What makes a better binder for a CENP-V/GFA domain surface

How does a small helical protein hold a surface that is greasy in the middle and polar around the edge? The target is a CENP-V/GFA domain-containing protein from Aspergillus. Its site offers nonpolar and aromatic residues (V32, F48, P50, Y73, P98, Y119, L124), with charged D30 and R117 and polar S70 and N72 close by. Greasy side chains are wanted where water can be pushed out, and polar ones where the target's polar groups need partners. Everything here, structures and rankings alike, comes from computational prediction, and no binding was measured.

Target sequence: MSDEKSYTASCHCGNVKLSFSKSPPIEEGDVVSCNCSICHINGYMLTFVPTSKVTFEMDKDAVSGYRFASRNYPHYFCRTCGTSMYAQADLPGKEDQPTGINVRAIQGIDIKSLKVREYDGKNLL

The starting binder is a 94-residue minibinder. Its third helix supplies most of the contacts, helped by the second helix and the loop between them.

Starting binder: GGGDDEEEFEELMRQVRKFLRKLRRLLKKLKGSKKHKKQYRRLKRAYAAAKAILKAIKRDRNESDIIQILFMYAMLLDMLQYAYNEVADELARQ

Co-folded model of the target and the binder:
């Protein structure tokens, strides 16, 4: 079996696209579900890779970033169709901070087969 | 490598412990205050959450994707620090 797999994610309208590889494959590990309001409302299920390993295949103007609370963890969505695409850590002084990709936007992935790890972010405001 | 991951876990745990000490000091100042009951309750919830994060980091460090664990618990800690700062700002305005 391959210990690496390539993925493509796209918003509903197609204006936001990205690709990345992950080892082990997403299907062999956990994806994140957080009960914090932003993840709950937008339906985020996250897998993580270093941002340097993500190829963003759109103009930066195709996404809009939502910064809340400390503003250190922006959540990005397609400006046109609203699809929640990814979240990033944006902390000063750190290099190659990770991107959390919404697995619901990955083409061809069987969401129902994924193992989900729950995180409790409710009531942390 | 592997040593860098261990250092990052230890650094995150140090940050949680530092935050716990900060919370404890402010909770002591507000204990029994009728004027600040709402702030006290909010800080108590933050304290319990920070303790749970520390325990969870220790439990999870060998189970899941390192990037996932560090991202999620650092973000949760950041949210708690934000809540602390809101309370501290409220108290300073009074």
């Amino acid at each position: 079996m391959s210990d690496e797999k390539s993925y493509t994610a796209s918003c509903h309208c197609g204006n936001v696209k990205l690709s990345f590889s992950k080892s082990p494959p997403i299907e062999e590990g956990d994806v994140v579900s957080c009960n914090c309001s932003i993840c709950h409302i937008n339906g985020y299920m996250l897998t993580f890779v270093p941002t340097s390993k993500v190829t963003f295949e759109m103009d930066k103007d195709a996404v809009s970033g939502y910064r809340f609370a400390s503003r250190n963890y922006p959540h990005y969505f397609c400006r046109t169709c609203g699809t929640s695409m990814y979240a990033q850590a944006d902390l000063p002084g750190k290099e190659d901070q990770p991107t959390g990709i919404n697995v619901r936007a990955i083409q061809g992935i069987d969401i129902k087969s994924l193992k989900v790890r729950e995180y409790d972010g409710k009531n942390l405001l | 490598g592997g040593g860098d991951d261990e250092e990052e876990f230890e650094e995150l745990m140090r940050q949680v412990r530092k935050f716990l000490r900060k919370l404890r000091r402010l909770l002591k100042k507000l204990k029994g205050s009728k004027k600040h009951k709402k702030q006290y309750r909010r800080l108590k919830r933050a304290y319990a959450a920070a303790k749970a994060i520390l325990k969870a980091i220790k439990r999870d460090r060998n189970e899941s994707d390192i990037i996932q664990i560090l991202f999620m618990y650092a973000m949760l800690l950041d949210m708690l620090q934000y809540a602390y700062n809101e309370v501290a700002d409220e108290l300073a305005r009074q």

Problem: In the first round, binder F71 becomes tyrosine, F71Y. F71 sits on helix 3 against the target's F48, Y73, Q88, A89 and P98. What does one added hydroxyl do here?

Solution: The modelled interface improves, and F71Y joins the best design so far. Y71 keeps all five neighbours, although binder D65 loses its salt bridge with the target's K22. Probably the ring still covers the greasy surface while the hydroxyl suits the polar groups nearby.

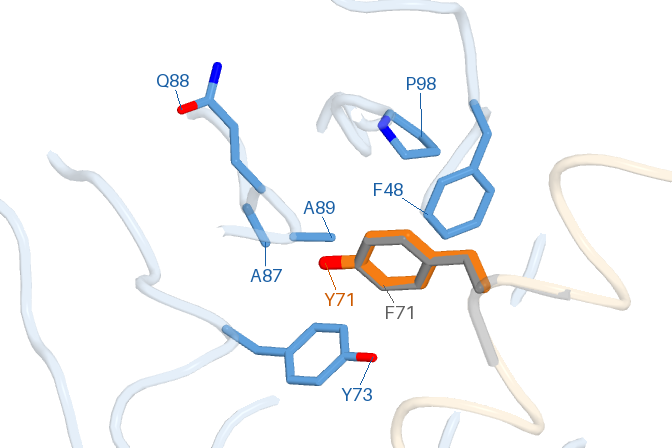
The F71Y substitution, with the old side chain gray, the new one orange and target residues including F48, Y73, Q88 and P98 blue. Only one of the repeated predictions is pictured each time, with dashes for its possible hydrogen bonds; the description keeps to bonds found in a majority of the models.

Problem: Now D65L, Y73F and L76K arrive together. Loop residue D65 only grazes the target's K22 and F48. On helix 3, Y73 rests on Y119 and L76 on L124. Can this region take a greasy loop and a charged helix?

Solution: The design ranks far worse, so the best design so far stands. L65 lies against D30 and R117, F73 keeps Y119, and K76 touches C34 and L124. The whole binder shifts, I67 leaves F48, and S64 loses hydrogen bonds to D30 and R117. A charged lysine in nonpolar surroundings is a plausible cause, but the three substitutions cannot be separated.

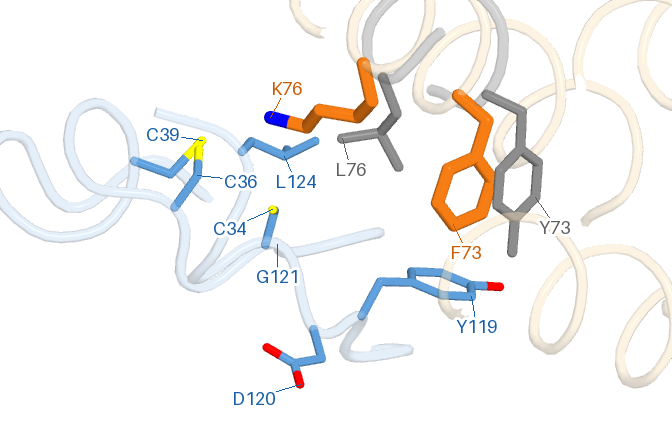
The L76K and Y73F substitutions beside target residues C34, Y119 and L124.

Problem: Next come A49G, M75R and L76F. A49, on helix 2, comes near the target's L124 without settling on it. M75 packs on the target's Y73 and hydrogen-bonds to it through its own backbone, while L76 packs on L124. What does a larger ring at 76 reach?

Solution: This version ranks better and becomes the best design so far, carrying all three substitutions forward. F76 spans C34, Y119, G121 and L124, while R75 keeps both contacts of M75. The side chain of R45 gains a hydrogen bond to the backbone of L125, though M79 and L80 let go of L124. The broader nonpolar cover from F76 is a likely contributor, not a proven one, since three changes came at once.

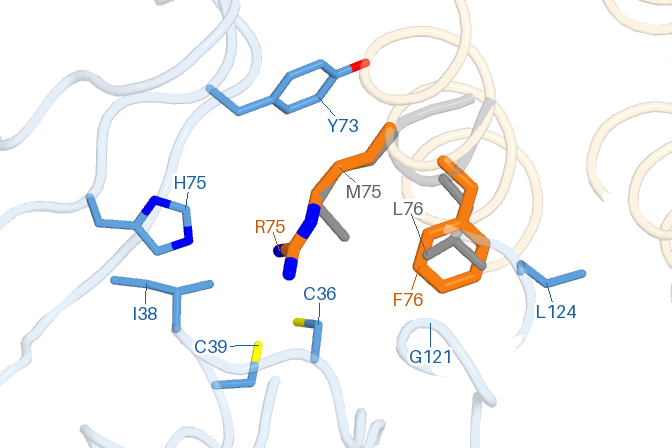
The L76F and M75R substitutions near target residues Y73, G121 and L124.

Problem: Consider A56G, I67A and Q68E. A56 has no steady contact. I67 packs on the target's F48, P50 and P98. Q68 hydrogen-bonds to D30 and Y119 and packs on V32, F48 and Y119. Is a negative charge at 68 worth having if 67 shrinks?

Solution: The modelled interface deteriorates, and the best design so far is unchanged. E68 forms a salt bridge with R117 and keeps its bond to Y119, but gives up D30. A67 merely grazes F48, and G56 still has no steady contact. The small alanine probably leaves greasy surface uncovered, which the new salt bridge does not repay.

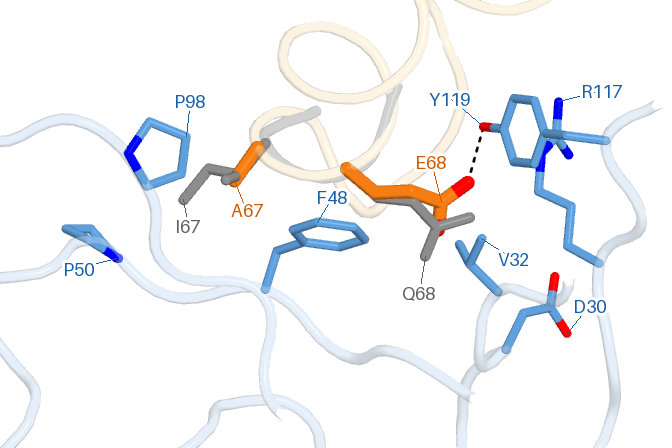
The Q68E and I67A substitutions among target residues D30, F48, P98, R117 and Y119.

Problem: Q68E returns, now with A52K and A74G. A52 on helix 2 comes close to the target's L124, and A74 on helix 3 close to its Y73, neither firmly. Q68 has the contacts just described. With I67 intact, how does the trio fare?

Solution: It ranks about level with the best design so far, which is kept. K52 hydrogen-bonds to N123 and packs on L124, E68 pairs with R117, and the backbone of G74 hydrogen-bonds to Y73. Against that, Q68's and S64's hydrogen bonds to D30 disappear. Gains and losses may simply offset each other.

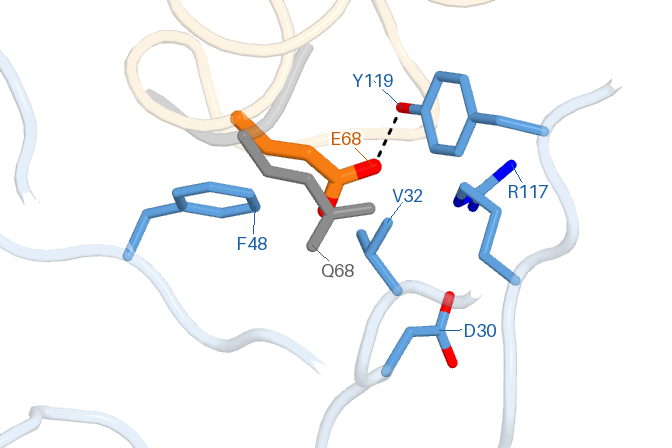
The Q68E substitution with target residues D30, R117 and Y119.

Problem: What if the aromatic ring at 71 goes? This round combines I69L, Y71L and R75H. I69 hardly meets the target's Y119. Y71 covers F48, Y73, A89 and P98, and R75 holds Y73 by packing and a backbone hydrogen bond.

Solution: The design ranks far worse and is set aside. L71 keeps only P98. H75 still packs on Y73 but loses the backbone bond, while L69 gains R117 and Y119. Leucine has neither the ring nor the hydroxyl of tyrosine, which may explain much of the drop, though the other two changes share the uncertainty.

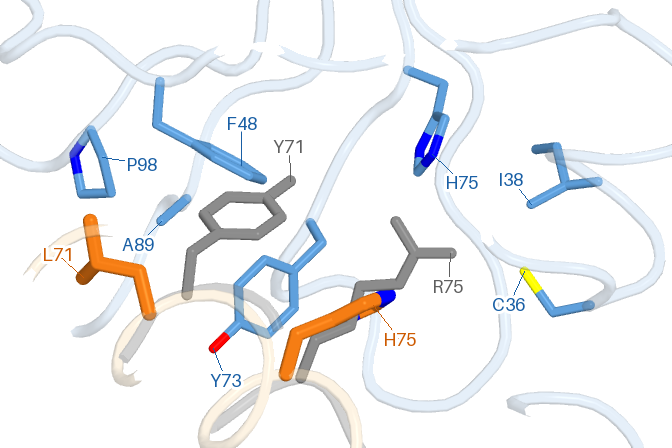
The Y71L and R75H substitutions near target residues F48, Y73, A89 and P98.

Problem: A74G is now tried alone. A74 lightly touches the target's Y73. Does removing one methyl group matter?

Solution: Hardly: the ranking is about the same, and the best design so far keeps A74. The backbone of G74 hydrogen-bonds to Y73, and D65 forms a salt bridge with K22. In exchange, S64 and Q68 lose their hydrogen bonds to D30, and I53 leaves L124. The mixed changes are consistent with no net effect.

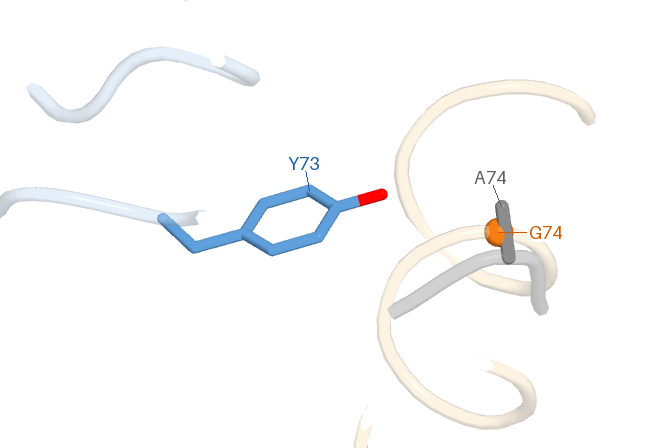
The A74G substitution beside the target's Y73.

Problem: I67A also gets a round to itself. I67 packs on the target's F48, P50 and P98. How much does that one side chain contribute?

Solution: Enough that the modelled interface deteriorates without it, so I67 stays. A67 has no steady contact with the target, and the hydrogen bonds from S64 and Q68 to D30 vanish too. Alanine is probably too small to cover this nonpolar patch.

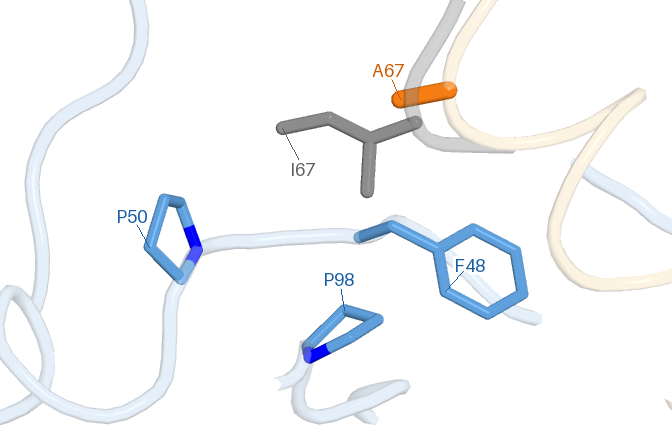
The I67A substitution facing target residues F48, P50 and P98.

Problem: R45K, I69V and A74T come as a set. The side chain of R45, on helix 2, hydrogen-bonds to the backbone of the target's L125. I69 grazes Y119 and A74 grazes Y73. Are these edge positions demanding?

Solution: Apparently not, as the set ranks about the same and the best design so far is retained. K45 only brushes L125, V69 behaves like I69, and T74 lightly meets Y73 and L91. The substitutions are modest in size and character, which fits a small effect.

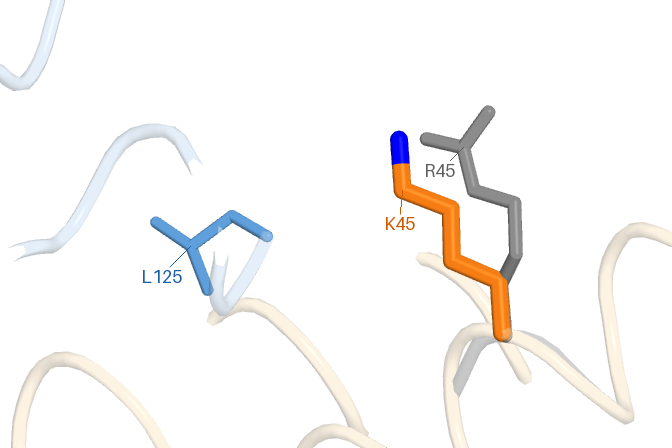
The R45K substitution near the target's L125.

Problem: Here S64F, D65L and F76V are combined. S64 hydrogen-bonds to the target's D30, D65 skims K22 and F48, and F76 covers C34, Y119, G121 and L124. Can greasy loop residues make up for a smaller one on the helix?

Solution: They do not: the design ranks far worse, and the best design so far holds. F64 packs on V32 and R117, and L65 on D30. V76 keeps L124 and adds L125 but loses C34, Y119 and G121. D60 also loses its salt bridge with R117. Less nonpolar cover at 76 and greasy groups beside charges are both plausible causes, and this round cannot divide the blame.

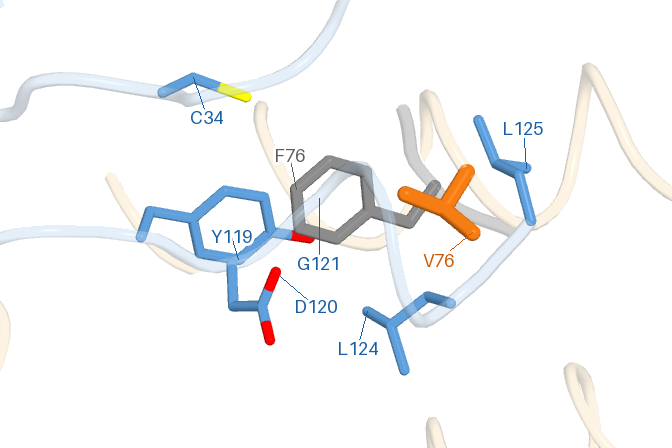
The F76V substitution among target residues C34, Y119, G121, L124 and L125.

Problem: R45K is now examined alone. R45 bonds through its side chain to the backbone of the target's L125. Will lysine, which is also positively charged, serve as well?

Solution: The ranking barely moves, and R45 remains in the best design so far. K45 only skims N123 and L125, and Q68 stops packing on Y119. The lost hydrogen bond seems to carry little weight in the prediction, perhaps because the positive charge is kept.

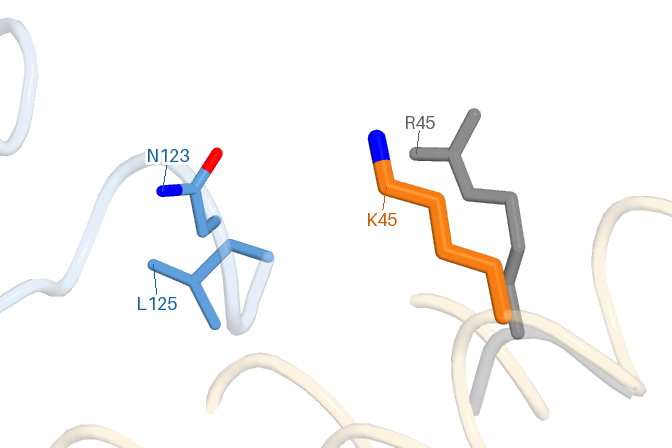
The R45K substitution with target residues N123 and L125.

Problem: Take I53V, I67A and Q81E together. I53, on helix 2, packs on the target's L124. I67 covers F48, P50 and P98, and Q81 has no steady contact. What follows from trimming two greasy side chains at once?

Solution: The design ranks worse and is not adopted. V53 and A67 both lack steady contacts, as does E81, and R45, S64 and Q68 lose hydrogen bonds to the target. I67A does harm by itself, so lost cover at 67 probably accounts for at least part of this.

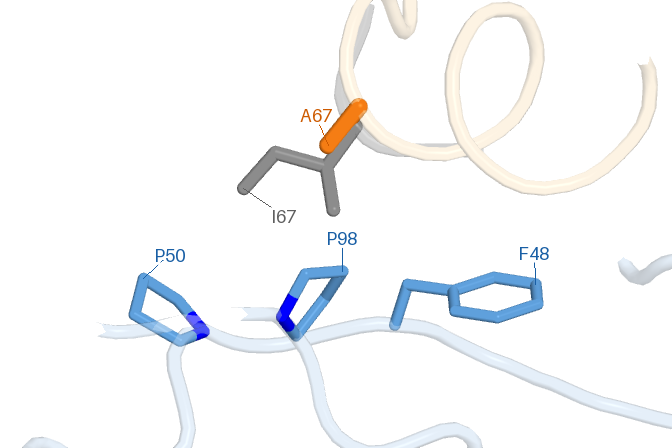
The I67A substitution at target residues F48, P50 and P98.

Problem: This round brings I67T, Y73L and D78E. I67 packs on the target's F48, P50 and P98, and binder Y73 on Y119. D78 hydrogen-bonds to S70 and N72 and packs on the target's Y73. Which features must survive?

Solution: The modelled interface deteriorates, leaving the best design so far in place. T67 retains only F48, and L73 has no steady contact. E78 keeps both hydrogen bonds and packs on N72 and Y73, so the contacts give no sign of trouble there. Threonine is smaller and more polar than isoleucine, a likely handicap on a greasy patch.

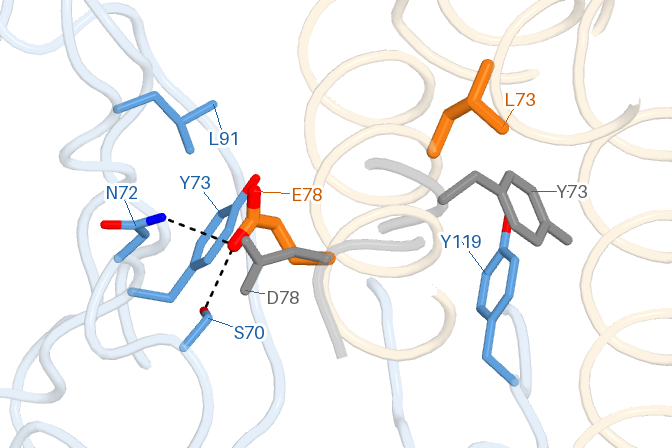
The D78E and Y73L substitutions near target residues S70, N72, Y73 and Y119.

Problem: Can the greasy side chains be exchanged for other greasy ones? I67V, M72F and M79L test this jointly. I67 covers F48, P50 and P98 of the target, M72 covers V32, C34 and Y119, and M79 covers F68, A69 and L125.

Solution: The design ranks far worse, so the original three stay. V67 keeps only P98, and L79 loses A69. F72 actually adds F48 to its neighbours, yet R45, S64 and Q68 all lose hydrogen bonds to the target. The smaller valine may cost cover at 67, but the contacts do not fully explain so large a fall.

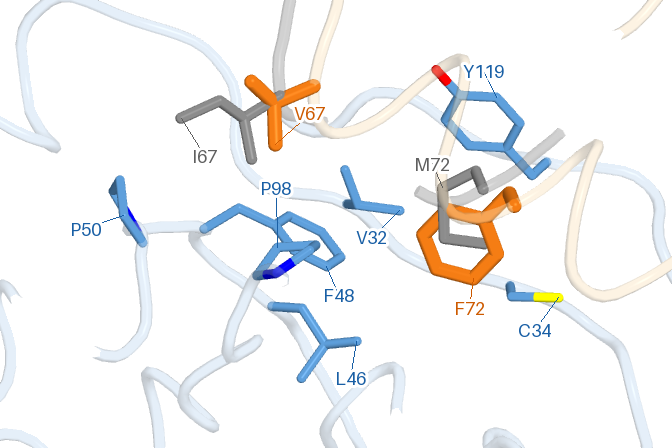
The M72F and I67V substitutions among target residues V32, C34, F48, P98 and Y119.

Problem: I53V is isolated here. I53 packs on the target's L124. Does one carbon fewer count?

Solution: The result is about even with the best design so far, which keeps I53. V53 still packs on L124, although R45 loses its bond to the backbone of L125 and Q68 its packing on Y119. Both side chains are nonpolar and close in size, which likely explains the tolerance.

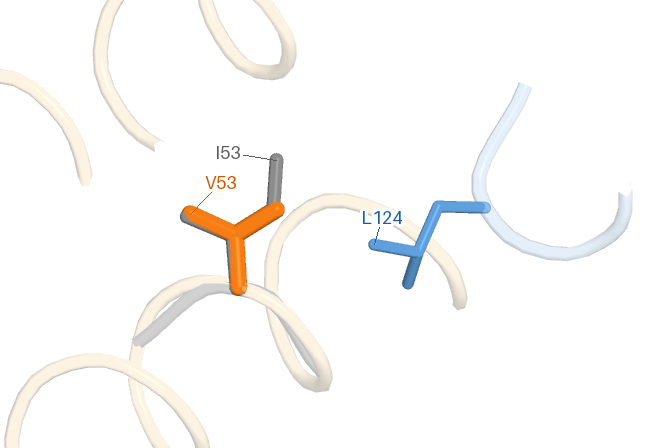
The I53V substitution against the target's L124.

Problem: Now E63T, Q68T and Y71F are joined. Loop residue E63 grazes the target's D30 and R117. Q68 hydrogen-bonds to D30 and Y119 and packs on V32, F48 and Y119, while Y71 covers F48, Y73, A89 and P98. How much polar reach can be given up?

Solution: The design ranks worse and is dropped. T68 loses both hydrogen bonds and V32, and T63 has no steady contact. F71 keeps its neighbours and gains Q88, so lost packing there is not the explanation. The shorter threonine at 68 is a reasonable suspect, but the changes were not separated.

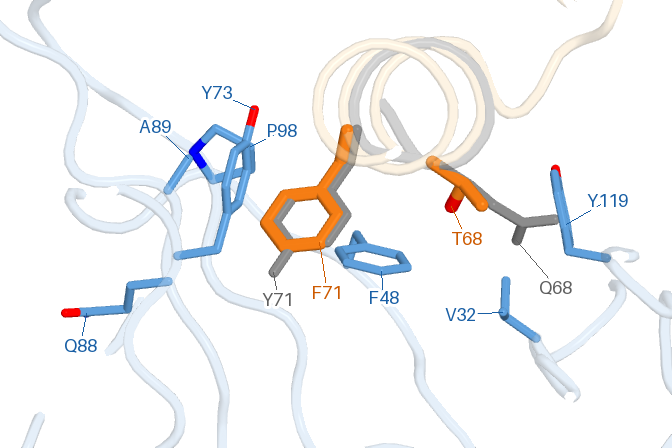
The Y71F and Q68T substitutions near target residues V32, F48, Q88, P98 and Y119.

Problem: D78F stands alone. D78 hydrogen-bonds to the target's S70 and N72 and packs on its Y73. Would a large ring do better at this spot?

Solution: No, the design ranks worse, and D78 stays. F78 packs on S70, N72, Y73 and L91, so it touches more, but both hydrogen bonds are gone. S64 and Q68 also lose theirs to D30. A nonpolar ring probably cannot satisfy the polar groups of S70 and N72.

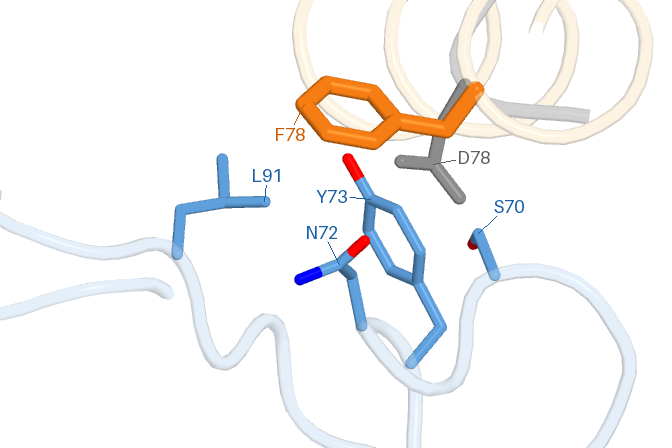
The D78F substitution with target residues S70, N72, Y73 and L91.

The overall best is therefore the design from the third round, carrying F71Y, A49G, M75R and L76F. It ranks better than the starting binder, and its predicted interface is confident.

Final binder: GGGDDEEEFEELMRQVRKFLRKLRRLLKKLKGSKKHKKQYRRLKRAYAGAKAILKAIKRDRNESDIIQILYMYARFLDMLQYAYNEVADELARQ

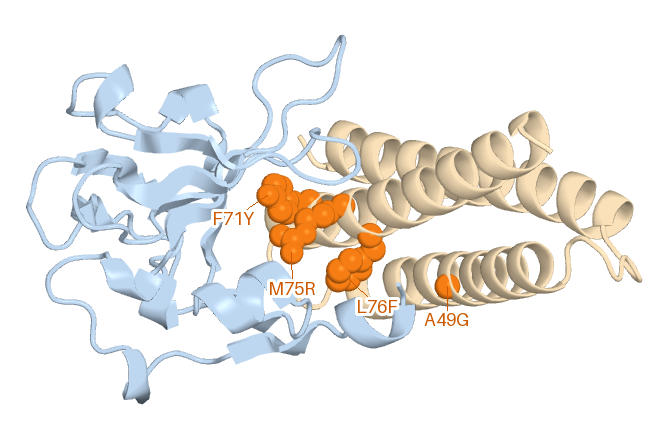
The whole final complex, with the target pale blue, the binder pale orange and the side chains that differ from the start shown as orange spheres.

What, then, does this target want from a binder? The predictions favor a third helix that keeps its greasy face broad and its polar contacts specific. At 67 they favor isoleucine over the target's F48, P50 and P98: alanine alone does harm, and valine and threonine appear only in losing combinations. At 71 they favor tyrosine, which improves on phenylalanine when tested alone; leucine there belongs to a much worse trio. At 76 a large aromatic side chain looks best over C34, Y119, G121 and L124, though it arrived with two other changes, and lysine and valine were also tested only in company.

Polar needs are just as local. Position 78 calls for a side chain that hydrogen-bonds to S70 and N72, and aspartate serves where phenylalanine fails. Position 68 suits glutamine, and glutamate seems tolerable while I67 is intact; threonine is doubtful. Greasy residues at 64 and 65, near D30 and R117, appear only in much worse designs, so they are best avoided without stronger evidence. Positions 45, 53 and 74 tolerate the small changes tried alone, which makes them poor places to look for large gains. The broader lesson is that a new contact is not automatically a predicted improvement: what it replaces, and whether its chemistry matches its neighbours, matter as well.